User: The target is a winged helix-turn-helix transcriptional regulator from Actinomycetes.

Target sequence: MDEIAGAVADPVRRDILESLRDRPMPVGEICALFPISRPAVSRHLRVLRDSGLVTAEVVGRQRIYTLDPEALTPLMTWLAGLATPVTWEAHLDALETEVHRTRRERRGDPTTREATA

Starting minibinder: MSKETKEKLQGKIAFILDDAVEEAYFDYVRNGGKDGDPEAVAAFNNASDDSYDIAQDIVEELDRQ

In silico complex, binder last:
């Protein structure tokens, strides 16, 4: 997960991933999308490949990069957990449990209003 | 070795070679070279394009054993 988080921390790498979401792409096409040198793009792609977010296959003389969206699952799950607030229902349930416990202790006294009037 | 096995191995070797080419390029930059220098980028491109052929030659040599 640390490698995945590090891999997506760079805006160029995020743009590369978004481009690969549409379809697999050869490295030359990826390079054409960015105003940085081909070696710089190559370095970004290596970081993404080493993290598992992309796979690469040589087809003829072309290097074809493909997004593996399942590699994102651990990060997405962790982020979803952080972004989900503890609901007021959960807080209210805890309060209700304490109220019921307190009331049950008080009702353990058999005193009733059965007094004859 | 099967054709499919040779192609898979060739791809892995080509990636190792490309990683070495990238490291050489950025070593040049770390030692005072300009990132994006047209001659250095051309050298990078040529070496990277050669990685496929070199990997193919290595796999064919291994297959002869």
């Amino acid at each position: 997960m640390d490698e995945i988080a590090g891999a997506v921390a760079d805006p160029v790498r995020r743009d590369i991933l978004e481009s690969l979401r549409d379809r697999p792409m050869p490295v030359g096409e990826i390079c054409a999308l960015f105003p940085i040198s081909r070696p710089a793009v190559s370095r970004h792609l290596r970081v993404l490949r080493d993290s598992g977010l992309v796979t690469a296959e040589v087809v003829g003389r072309q290097r074809i990069y493909t997004l593996d969206p399942e590699a994102l699952t651990p990060l997405m799950t962790w982020l979803a957990g952080l972004a989900t607030p503890v609901t007021w229902e959960a807080h209210l349930d805890a309060l209700e449990t304490e109220v019921h416990r307190t009331r049950r202790e008080r009702r353990g006294d058999p005193t009733t209003r059965e007094a004859t009037a | 070795m099967s054709k499919e096995t040779k192609e898979k191995l060739q791809g892995k070797i080509a990636f190792i070679l490309d990683d070495a080419v990238e490291e050489a390029y950025f070593d040049y930059v770390r030692n005072g070279g300009k990132d994006g220098d047209p001659e250095a980028v051309a050298a990078f491109n040529n070496a990277s394009d050669d990685s496929y052929d070199i990997a193919q030659d290595i796999v064919e040599e291994l297959d002869r054993q």

All structures and binding changes here are computed predictions, unconfirmed by measurement.

In the binder's first helix, Phe15 rests against target Arg49, Ala56 and Arg63, while Glu23 grazes target Arg46. Does F15Q+E23Q improve or worsen binding?

Reply: It worsens predicted binding, and no reliable bound structure emerges. Losing the aromatic packing may matter, but this pair doesn't separate the two substitutions.

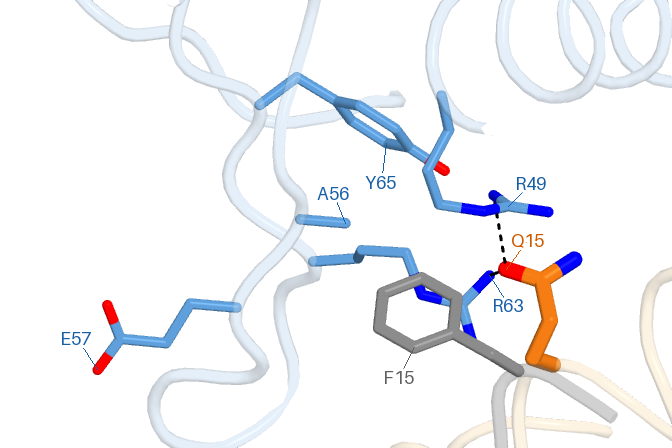
F15Q near target Arg49, Ala56, Glu57, Arg63 and Tyr65, with the old side chain gray, the new one orange and target residues blue. Throughout, dashed lines are the polar contacts of just the one model drawn; only those that persist from model to model count as bonds in the text.

User: Phe44, in the binder's second helix, lies against target Arg38, Pro39 and Ser42. Tell me plainly whether E23Q+F44S helps or harms.

Reply: Neither, really, as modelled. Gln23 has no lasting contact and Ser44 only brushes target Pro39. New packing elsewhere, including binder Phe26 against target Ala40, may offset the missing ring.

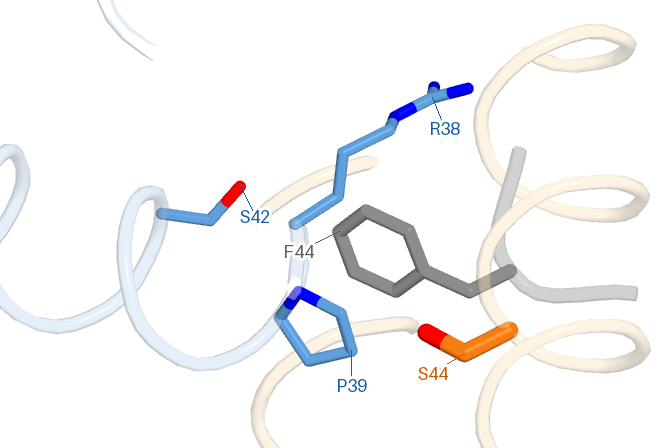
F44S beside target Arg38, Pro39 and Ser42.

User: Binder Asp49, in the second helix, hardly reaches target Arg38 and Arg61. What is the binding consequence of D49E?

Reply: None, by prediction. The longer glutamate forms a salt bridge with Arg61, but contacts elsewhere shuffle, with no clear net gain.

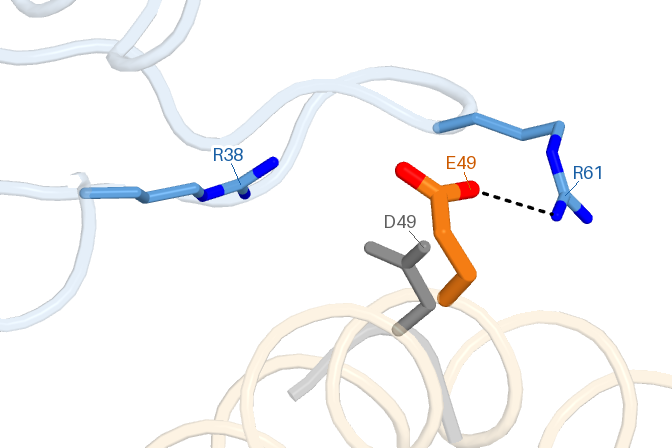
D49E near target Arg38 and Arg61.

User: True or false: E23Q alone, at the fringe of target Arg46, would outperform the best design so far.

Reply: False, the two are predicted to tie. Gln23 finds no steady partner, suggesting that this charge contributes little here.

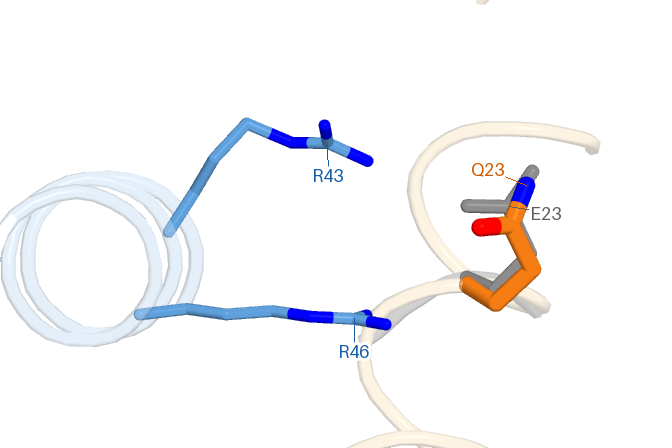
E23Q near target Arg43 and Arg46.

User: Val29, in the binder's first helix, makes no consistent target contact. Would V29E make a poorer binder?

Reply: No, it is expected to be about as good. Glu29 pairs with target Arg43, but nearby packing is lost, perhaps cancelling the benefit.

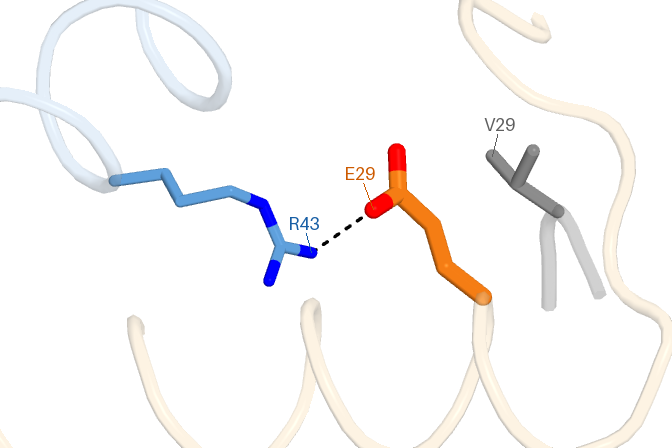
V29E beside target Arg43.

User: First-helix Glu22 hydrogen-bonds to target Ser42 and the Arg43 backbone, lies against Arg43 and Arg46, and salt-bridges Arg46. Does E22R favour binding or disfavour it?

Reply: It disfavours it in the prediction, leaving no dependable placement for the binder. A positive side chain is probably repelled by these target arginines.

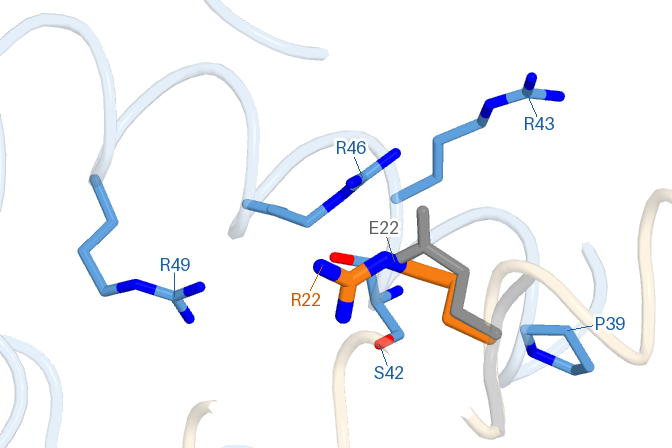
E22R laid onto the earlier pose, with target Pro39, Ser42, Arg43, Arg46 and Arg49.

User: E22R+F44I also replaces the ring against target Arg38, Pro39 and Ser42. Does it improve or worsen binding?

Reply: It greatly worsens predicted binding, again without a trustworthy bound structure. The drop exceeds that of E22R alone, suggesting that isoleucine adds its own cost.

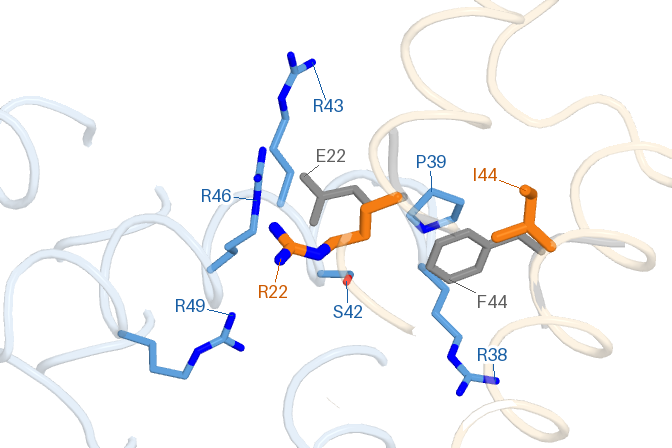
E22R+F44I laid onto the earlier pose, with target Arg38, Pro39, Ser42, Arg43 and Arg46.

User: Tyr25, in the binder's first helix, leans on target Pro39. Does Y25Q help or harm?

Reply: It harms predicted binding severely, and the binder's placement becomes uncertain. Aromatic rings stack well on proline, and flexible, polar glutamine probably cannot supply that flat surface.

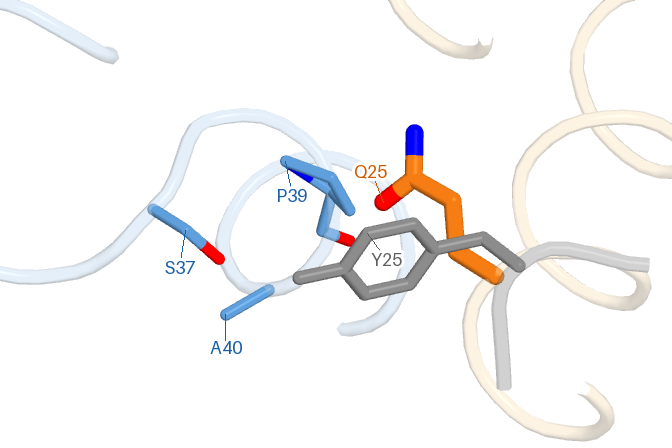
Y25Q laid onto the earlier pose, with target Ser37, Pro39 and Ala40.

User: First-helix Asp18 lies against target Arg63 and forms a salt bridge with it. Describe the consequence of D18L.

Reply: Improvement, and a large predicted one, making this the best design so far. Leu18 keeps the packing, binder Asp19 takes up a bridge to Arg63, and binder Ala14 meets target Val58. Leucine probably suits the arginine's hydrocarbon stem while the neighbouring acid satisfies its charge.

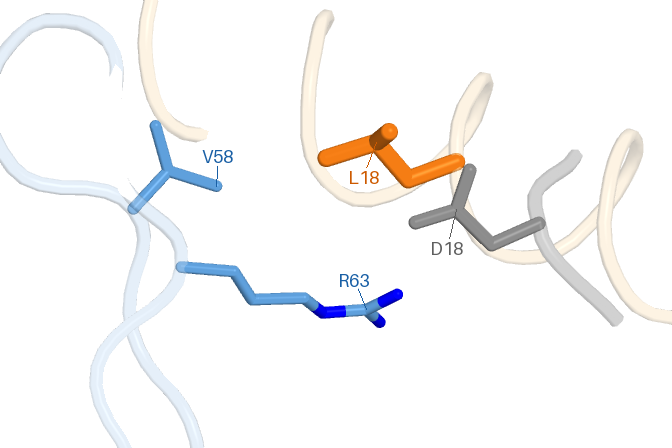
D18L beside target Val58 and Arg63.

User: With Leu18 carried forward, second-helix Asp53 salt-bridges target Arg61. True or false: D53G would outperform this design.

Reply: False, it is predicted to underperform badly. Gly53 scarcely contacts Arg61. The lost charge pair is a likely cause, and glycine may also loosen the helix.

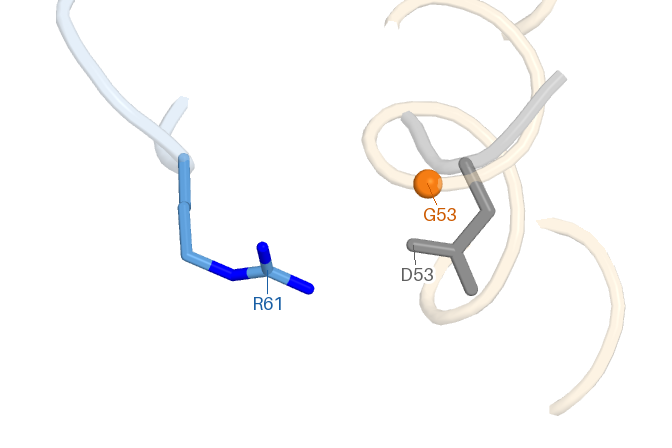
D53G beside target Arg61.

User: Binder Asp19 now bridges target Arg49 and Arg63. Would D19Y make a poorer binder?

Reply: Yes, a much poorer one, as computed. Tyr19 gains packing and a backbone hydrogen bond with target Arg46, which apparently cannot make up for the lost salt bridges.

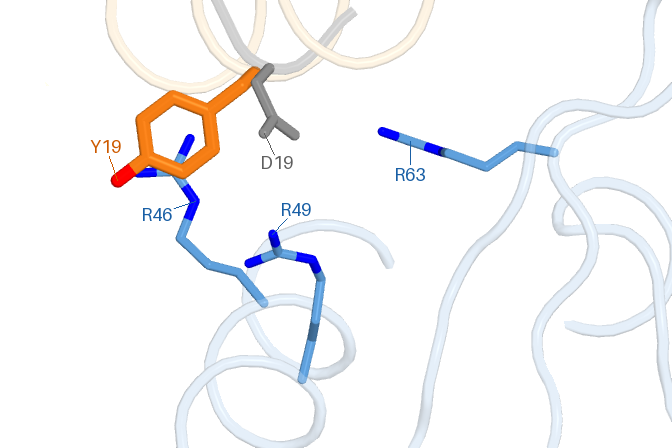
D19Y among target Arg46, Arg49 and Arg63.

User: Leu18 rests on target Arg63, and Gly36, in the binder's loop, skims target Ser37. Does L18E+G36Y favour binding or disfavour it?

Reply: It strongly disfavours predicted binding, with no reliable docking arrangement. An acid at 18 may undo leucine's benefit, or tyrosine may strain the loop; either could be responsible.

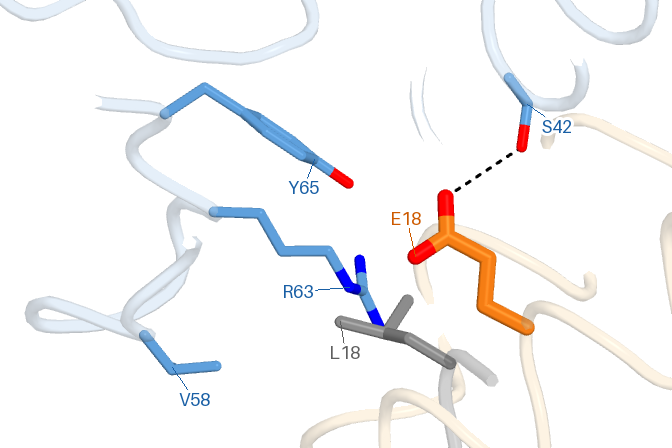
L18E near target Ser42, Val58, Arg63 and Tyr65.

User: Val41, in the binder's second helix, sits against target Pro39. Does V41K improve or worsen binding?

Reply: It sharply worsens modelled binding. Lys41 lies against target Ser37 instead, suggesting that the compact nonpolar contact with the proline matters.

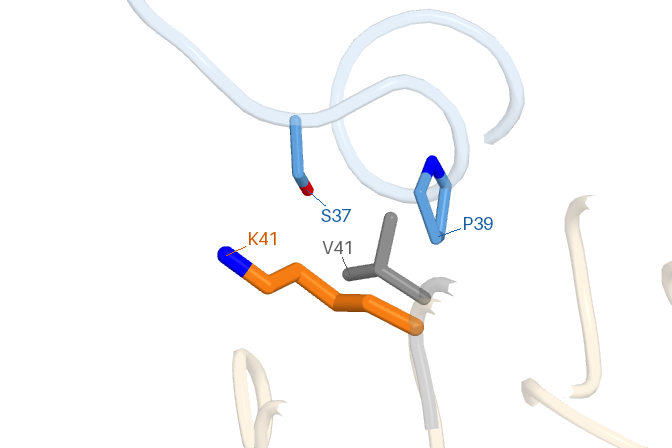
V41K near target Ser37 and Pro39.

User: Binder Phe15 now contacts target Arg49, Ala56, Glu57, Val58 and Arg63, while binder Asp49 grazes target Arg61. Does F15Q+D49E help or harm?

Reply: It helps, by prediction, and becomes the best design so far. Gln15 nestles against Ala56 and hydrogen-bonds to its backbone and to Arg63, while Glu49 salt-bridges Arg61. These polar contacts may outweigh the lost ring. Neither substitution is isolated alongside Leu18, so neither gets sole credit.

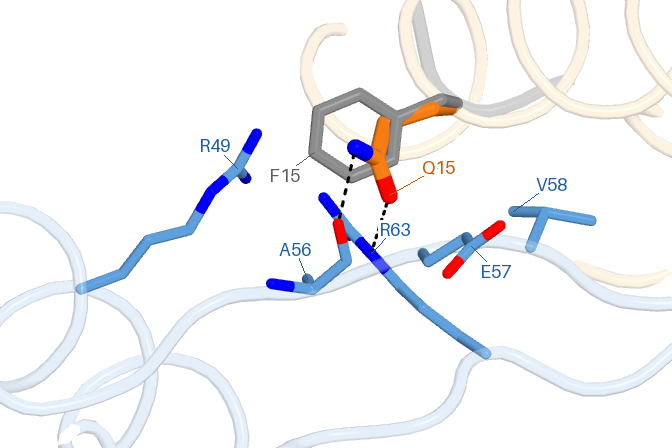
F15Q among target Arg49, Ala56, Glu57, Val58 and Arg63.

User: With Gln15, Leu18 and Glu49 in place, binder Glu23 salt-bridges target Arg46. What consequence does E23Q have now?

Reply: None is predicted. Gln23 hydrogen-bonds to Arg46, apparently an adequate replacement for the charge pair. Glu23 stays.

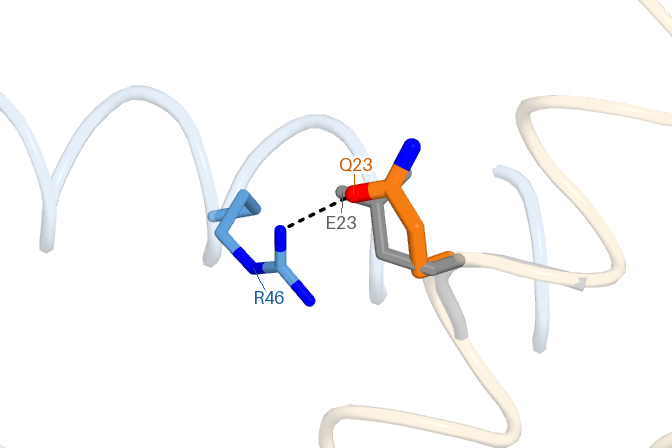
E23Q beside target Arg46.

User: Binder Phe44 covers target Arg38 and Pro39, and binder Glu49 pairs with target Arg61. True or false: F44Y+E49D would outperform the best design so far.

Reply: False, it is expected to underperform. Tyr44 keeps the packing and adds a hydrogen bond to target Ser42, but the shorter Asp49 loses the salt bridge. That loss may explain the decline, though tyrosine could contribute.

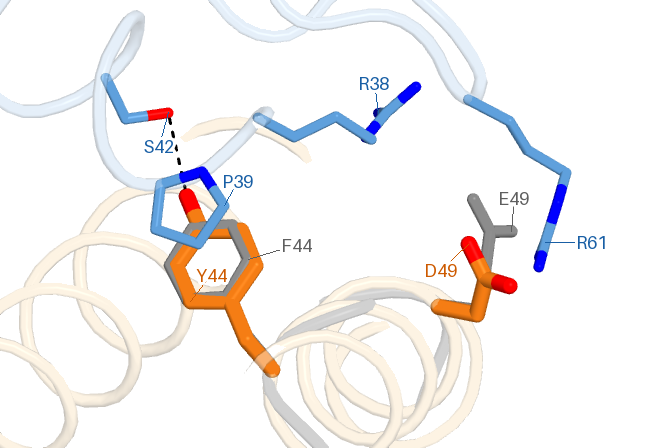
F44Y+E49D with target Arg38, Pro39, Ser42 and Arg61.

User: Gln56, in the binder's second helix, has no regular target partner. Would Q56E make a poorer binder?

Reply: No, predicted binding is about as good as before. Glu56 only brushes target Arg61, probably too lightly for its charge to pay off, and is not kept.

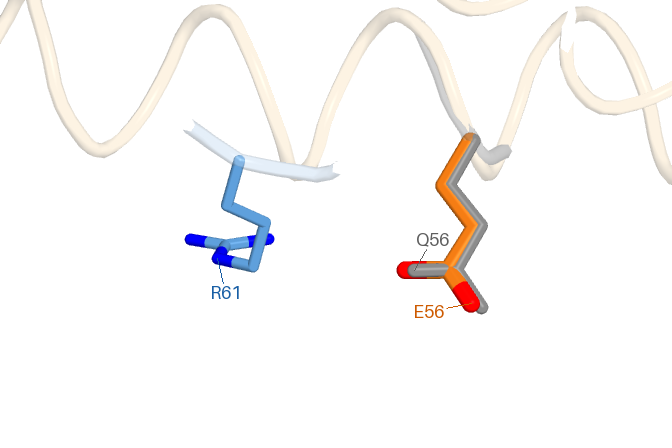
Q56E near target Arg61.

User: F44I alone replaces the binder's ring against target Arg38 and Pro39. Does it favour binding or disfavour it?

Reply: It heavily disfavours computed binding. Ile44 holds no steady contact, binder Glu22 loses its bridge to target Arg46, and binder Tyr52 loses its hydrogen bond to the target Arg63 backbone. Since serine is tolerated in the starting design alongside E23Q, ring loss is an incomplete explanation. Branched isoleucine may fit poorly, or this design may depend more on the ring.

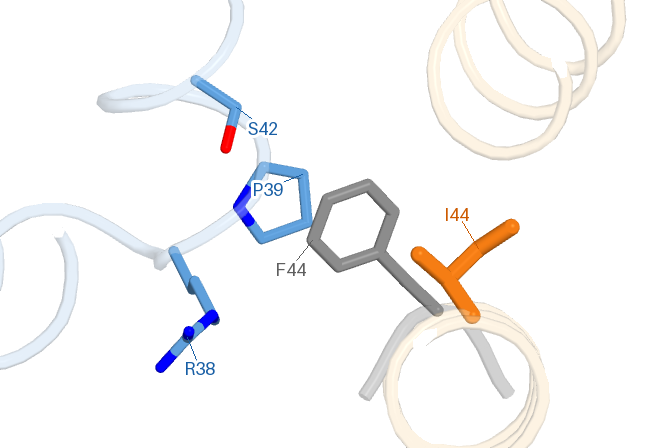
F44I beside target Arg38, Pro39 and Ser42.

User: Which design is best overall, and what does this target want from a binder?

Reply: The best carries F15Q+D18L+D49E and is predicted to bind far better than the start, with a confidently modelled interface.

Its sequence: MSKETKEKLQGKIAQILLDAVEEAYFDYVRNGGKDGDPEAVAAFNNASEDSYDIAQDIVEELDRQ

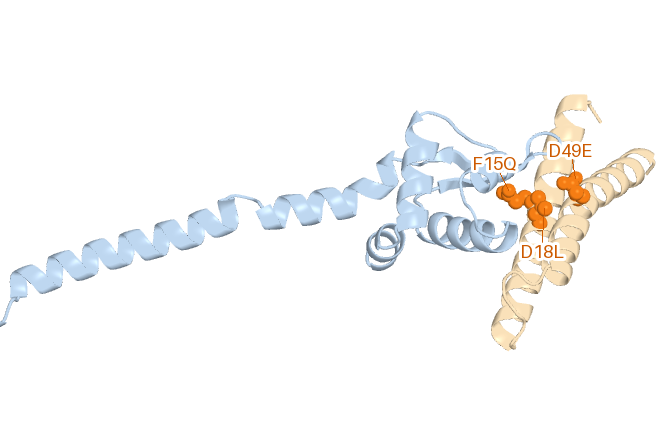
The whole final complex, with the target pale blue, the binder pale orange and the side chains of F15Q+D18L+D49E as orange spheres.

The predictions favour acids facing the target's arginines: Asp19 for Arg49 and Arg63, Glu22 for Arg46 and Arg63, and Asp53 for Arg61. At binder position 18, however, they prefer nonpolar leucine against Arg63. With that leucine present, they also favour hydrogen-bonding Gln15 together with the longer acid Glu49.

Around target Pro39, they favour aromatic and nonpolar packing from binder Tyr25, Val41 and Phe44. Binder Phe26 and Tyr52 also line the modelled interface, though no substitution tests them.

They argue against removing or reversing the binder's charges at 19, 22 and 53, and against glutamine at 25, lysine at 41 or isoleucine at 44. Acids at the peripheral positions 23, 29 and 56 make little predicted difference, so where a charge sits appears to matter more than how much charge the binder carries.